An arginine on a target loop stands out at this site, where the starting binder gathers around both its side chain and its backbone. The target is the TRUD domain of probable tRNA pseudouridine synthase D from Pyrobaculum islandicum, and the binder is an 80-residue helical minibinder. All structures and changes in binding described here are computed, and none has been checked by measurement.

Target: ALPNYYGYQRFGTIRPVSHLLGKALVKKDAEEFFDIMFCKIFAYESDVAKKAREAACKGDYRRALEIFPKRFIEERAVLRGLLRGLDLWNAIMSIPIQILRIYVEALQSYLFNLFLSKRMELGPLNRPIEGDLVEINGQVVHYAEGLGGEVVLPTVGVGVKMPRGKVGEAVLQLLKREGVEPSMFLKMPRGLRVYGGYRKVVLT

Starting binder: AEELKRYLRRVLSSDLSRREKIYALFRFYFVMRDQPLNDDEEDFVVRVVRFAIRMYKRLFPEGDESLTKEVILEEFLREM

Predicted complex (target, then binder):
Amino acid sequence: ALPNYYGYQRFGTIRPVSHLLGKALVKKDAEEFFDIMFCKIFAYESDVAKKAREAACKGDYRRALEIFPKRFIEERAVLRGLLRGLDLWNAIMSIPIQILRIYVEALQSYLFNLFLSKRMELGPLNRPIEGDLVEINGQVVHYAEGLGGEVVLPTVGVGVKMPRGKVGEAVLQLLKREGVEPSMFLKMPRGLRVYGGYRKVVLT
Amino acid sequence: AEELKRYLRRVLSSDLSRREKIYALFRFYFVMRDQPLNDDEEDFVVRVVRFAIRMYKRLFPEGDESLTKEVILEEFLREM
């Protein structure tokens, strides 16, 4: 049985930061978001992008905006907002909401992968253990002996059940380590309240 | 740019759901935005992400029933 990880494409290849931007969003940490977007520079970025990020990181937003090619929709939106006098959070919120939602979804996928790796340490994925959530006939319930079903883990967001017991403790510890609480997703602005779900832990 | 358009045409012609197709356009944007691009590729990638944003708005949250898989492809080919 193969573990049902989300693939690397969800997070980026040259700049694998989408989940980090999503985490900054749910924490409402505008300065961390800015740092990731403009001060974190990866070796294989184009020279144009590197120069633009360097300028932005140093506070020269007009120069950064002049350098960034038009395809850098998100960076350019934040820079325009700052140049118009918006505070940083409102400048970040000027990014098209569809893209902001994708960042939050990348965080959810990243957290699921962490949960899956930890769950594999606790027992086989094809056999429910105490504390698991299982899916039976399209419904997710807490596992009980004799119940059956397929093991699932949450994609943390609005409206999901959490595992219990050792599985629940492991998930909560990972969330604490990442500085993320389920309630943060509910506290997002209305268009950014991304609902959670459940994902089967076995690929086949 | 013609190779990129052909690739996306195949994706949009596939059996993927409307949601999956729109997310594939966003994934294409995220991959391509970090690449070195010539002017034609730059313009194309900008048009793709703006198209994806428009399609997302029509499909979510309630769904636009007139936005069929066929309409998405037709509008893509007309605009790209």

Trial 1, R27E+R33K+P61D vs. the starting design: predicted stronger. On binder helix 2, Glu27 gains a salt bridge to target Arg10, while Lys33 keeps the bridges to target Glu74 and Glu75 without the old arginine's closeness to target Arg53. On helix 3, Asp61 adds a hydrogen bond to target Gln98. Any of these could contribute, and all enter the running best.

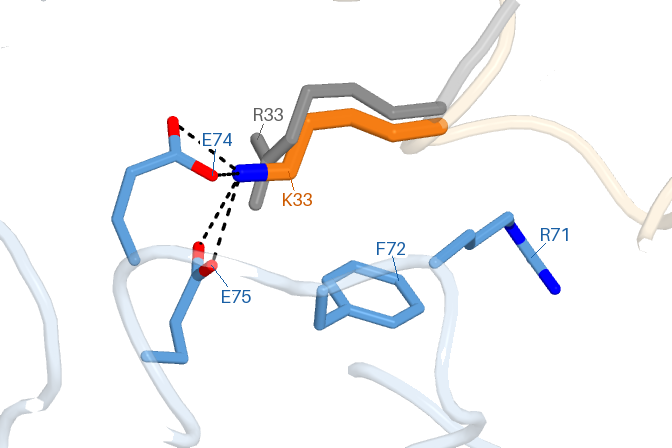
R33K, with the old side chain in gray, the new one in orange, and target Arg71, Phe72, Glu74 and Glu75 in blue. In every panel, a dashed line is a polar contact in that particular model; the description keeps to bonds found in a majority of the models.

In trial 2, E27R+K33R+D34E leaves the binder's predicted affinity about the same. The restored arginines lie near target Arg10 and Arg53, and Glu34 trades a salt bridge to Arg53 for hydrogen bonds to the target backbone at Ile14 and Arg15. The like charges may cost little, or Glu34 may offset them. Nothing is kept.

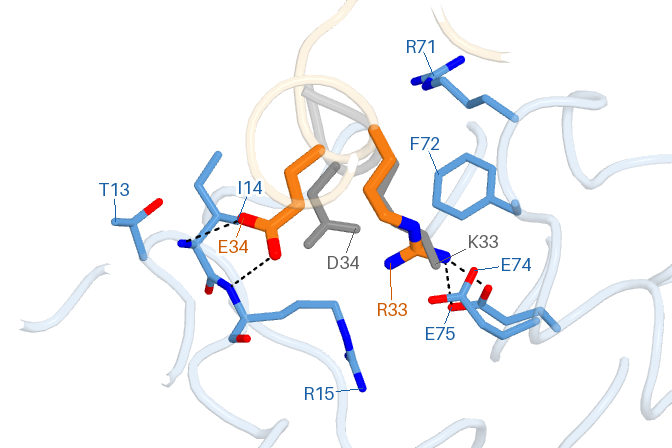
K33R+D34E beside target Ile14, Arg15, Arg71, Glu74 and Glu75.

Trial 3 sets Y7F+Y23L+E27R against the running best, and modelled binding is indistinguishable. Binder position 7 makes no lasting target contact with either residue. Leu23 still touches target Ile102 but gives up the hydrogen bond to Glu105, and Arg27 forfeits the bridge to target Arg10. Neither polar link seems essential, and the running best stands.

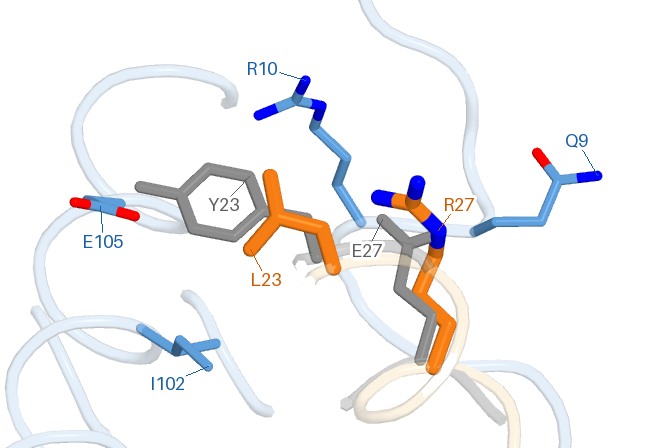
Y23L+E27R beside target Gln9, Arg10, Ile102 and Glu105.

With Q35E+Y56H in trial 4, predicted binding strength persists. Glu35 retains the hydrogen bond to target Arg71, which comes from the binder backbone. His56 reaches only target Gln98, whereas tyrosine also met Arg101, Ile102 and Glu105. The contacts do not explain why this costs so little. Neither mutation is adopted.

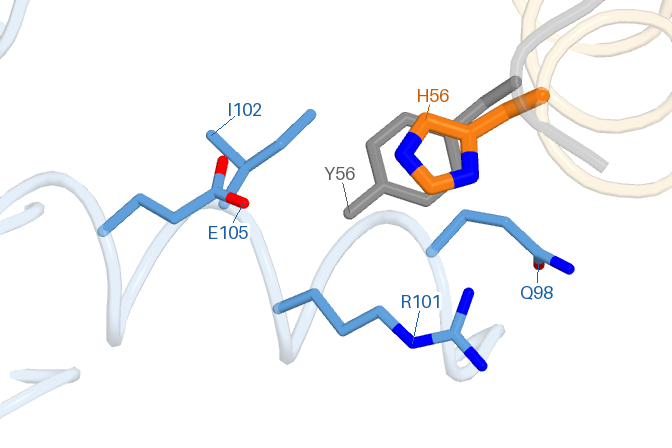
Y56H beside target Gln98, Arg101, Ile102 and Glu105.

Trial 5, D34M+V49F vs. the running best: predicted weaker. Met34 adds contact with target Phe72 but loses the salt bridge to Arg53 and the backbone hydrogen bond with Ser46. Phe49 spreads from target Ile73 onto Pro96 and Ile99. The extra nonpolar contact may not repay the lost polar links, or the ring may crowd the interface, and the pair is dropped.

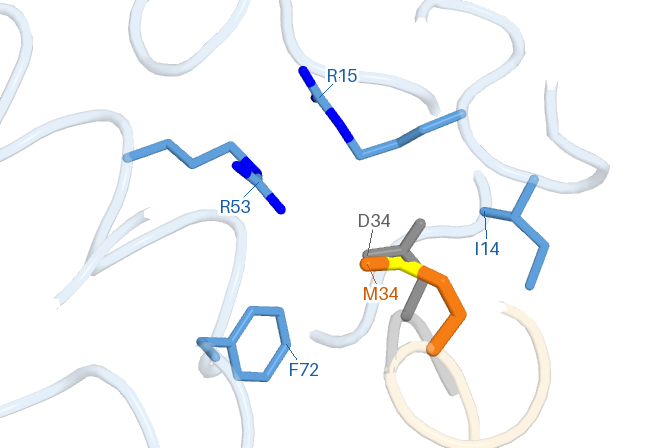
D34M beside target Ile14, Arg15, Arg53 and Phe72.

In trial 6, E42D+V49A does not appreciably alter computed affinity. The shorter Asp42 lets go of target Lys70 yet holds the salt bridge to Arg71, while Ala49 only grazes target Ile73, which valine rested against. Shortening appears tolerable at these positions, but the running best is unchanged.

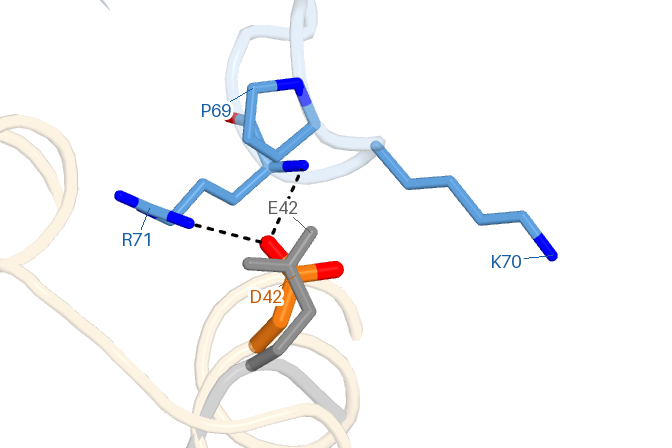
E42D beside target Pro69, Lys70 and Arg71.

Trial 7 compares K33W+V46Y with the running best, and its predicted binding is far inferior. Trp33 hydrogen bonds to target Glu75 but loses lysine's salt bridges and its contacts with target Arg71. Tyr46 puts a large ring where valine lay against target Lys70 and Arg71, and extends to Ile73. Lost charge pairing and excess bulk are both plausible causes. Both mutations are discarded.

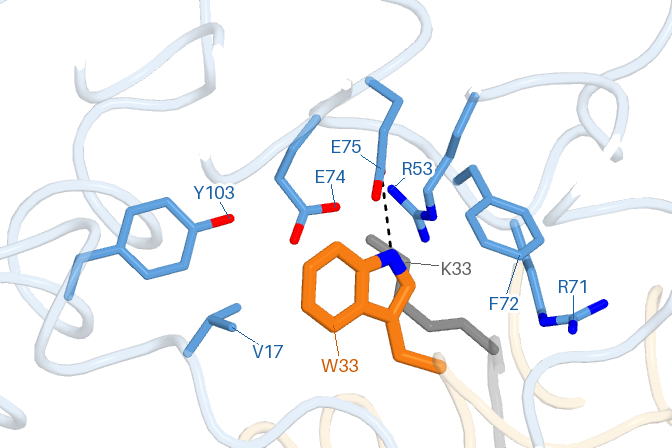
K33W among target Arg53, Arg71, Phe72, Glu74 and Glu75.

For V46Q+K57Y in trial 8, expected binding strength shrinks sharply. Val46 had rested on target Lys70 and Arg71, and Lys57 had only brushed target Gln98. The variant cannot be placed reliably on the target, so there are no new contacts to explain the loss, and it is set aside.

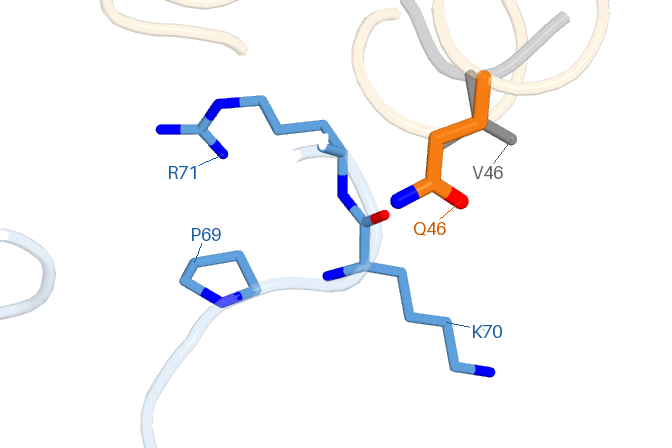
V46Q shown with target Pro69, Lys70 and Arg71.

Trial 9, D34E+V46L vs. the running best: predicted slightly stronger. Here Glu34 preserves aspartate's links to target Arg53 and Ser46, despite lying near the target acids Glu45 and Glu75. Leu46 covers target Lys70 and Arg71 as valine did. The longer side chains may fit a little better, though the contacts show no clear cause. Both are carried forward.

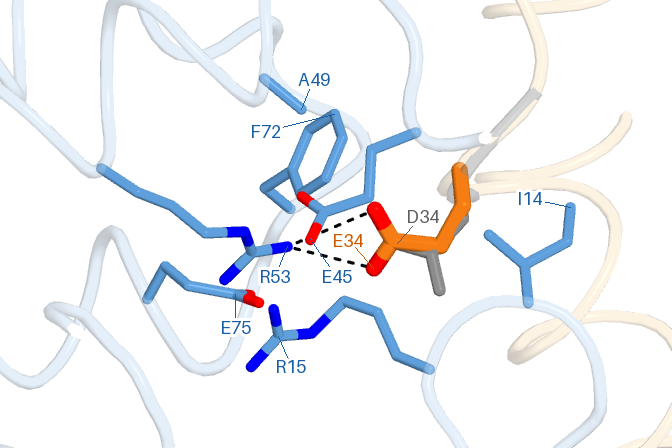
D34E among target Ile14, Arg15, Glu45, Arg53 and Glu75.

In trial 10, V31H+I53V slightly increases the binder's predicted affinity. Val31 hardly reached target Thr13 and Ile14, whereas His31 hydrogen bonds to the first and leans on the second. Val53 stays against target Gln98 and Ile99 but leaves Pro96. The histidine contacts offer a plausible reason, although the mutations are not tested apart. Both join the running best.

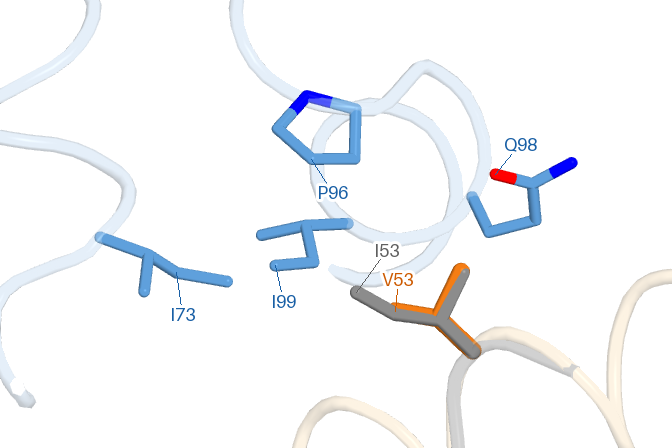
I53V beside target Ile73, Pro96, Gln98 and Ile99.

Trial 11 sets Y23D+K33Q+E42Q against the running best, and modelled binding is inferior. Asp23 pairs with target Arg10, but abandons Ile102 and brings negative charge near Glu105. Gln33 and Gln42 offer hydrogen bonds where there were salt bridges to target Glu74, Glu75 and Arg71. Poorer charge matching overall is a likely explanation, and none is kept.

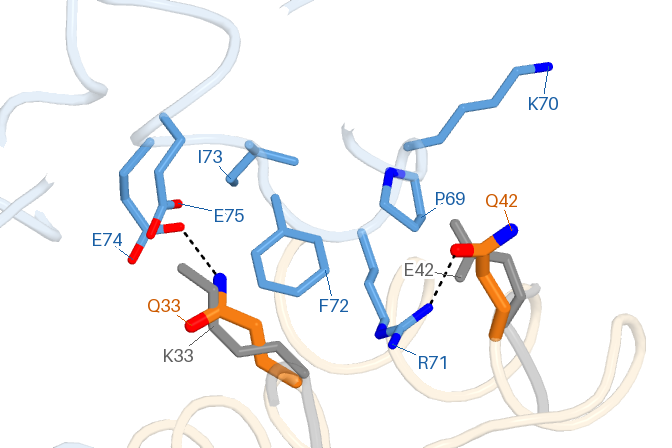
K33Q+E42Q beside target Lys70, Arg71, Phe72, Glu74 and Glu75.

With Y23F+H31F in trial 12, predicted binding strength shrinks slightly. The phenylalanines keep the earlier packing, but cannot make the hydrogen bonds from Tyr23 to target Glu105 and from His31 to target Thr13. This suggests a modest benefit from polar groups on one or both rings, and the running best retains them.

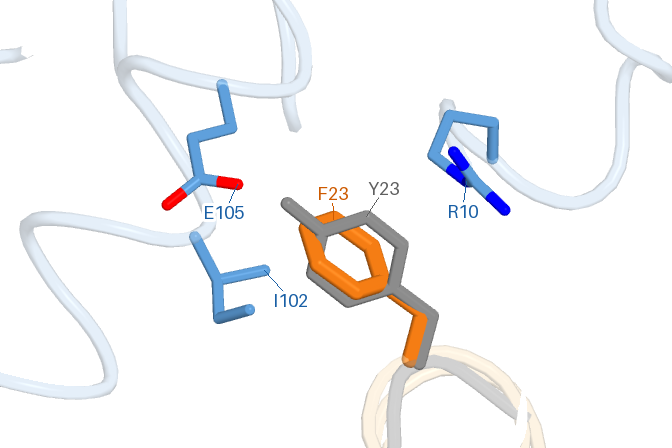
Y23F beside target Arg10, Ile102 and Glu105.

Trial 13, L37E+V45W vs. the running best: predicted weaker. Leu37, in the binder loop between helices 2 and 3, lay against target Arg71, but Glu37 merely skims target Ser46, Asp47 and Val48. Trp45 touches Arg71 as valine did. Backbone hydrogen bonds from binder Glu34 and Gln35 also vanish, suggesting a displaced loop. The pair is rejected.

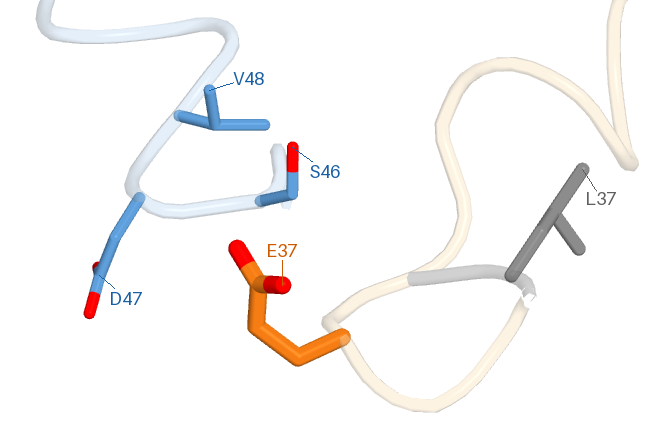
L37E near target Ser46, Asp47 and Val48, with the old binder laid onto the new pose.

In trial 14, E42D+V45Y decreases computed affinity. Asp42 still pairs with target Arg71, Tyr45 touches it, and binder Asp39 gains a salt bridge to it, yet binder Leu37 loses contact. Since E42D was tolerated in trial 6, the bulky tyrosine is the likelier cause, though the backgrounds differ. Neither is kept.

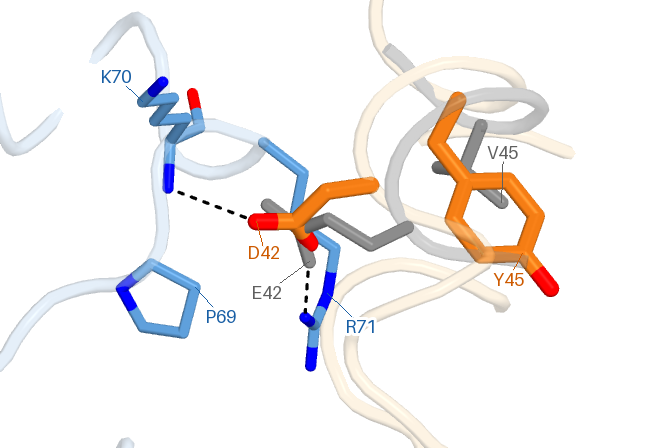
E42D+V45Y beside target Pro69, Lys70 and Arg71.

The overall best is the design from trial 10, carrying R27E+V31H+R33K+D34E+V46L+I53V+P61D. It is predicted to bind far better than the start, and its interface is modelled with confidence.

Final binder: AEELKRYLRRVLSSDLSRREKIYALFEFYFHMKEQPLNDDEEDFVLRVVRFAVRMYKRLFDEGDESLTKEVILEEFLREM

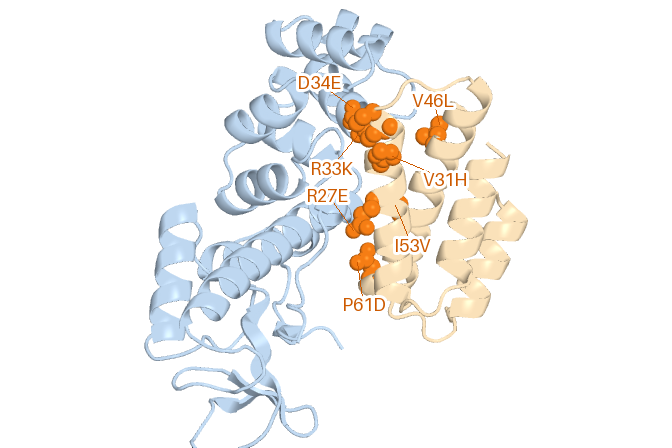
The final complex, with the target in pale blue, the binder in pale orange and the side chains that differ from the start as orange spheres.

The predictions favor a binder that surrounds target Arg71 with an acid at position 42, backbone hydrogen bonds from 33 and 35, and modest aliphatic side chains at 37, 45 and 46. Next to these, they favor a positive residue at 33 for target Glu74 and Glu75, and an acid at 34 near target Arg15 and Arg53.

Elsewhere, the favored design has His31 bonding to target Thr13 and Asp61 meeting target Gln98 and Arg101. Binder Phe26 and Phe30 cover target Ile102, and binder Tyr29 bonds to the Arg71 loop, though these aromatics are never varied. Binder positions 23, 27, 49 and 56 accept some substitutions. The changes to avoid, each seen only alongside other mutations, are removing the charge at binder positions 33, 34 or 42, placing large rings at 45, 46 or 49, and making 37 or 46 polar.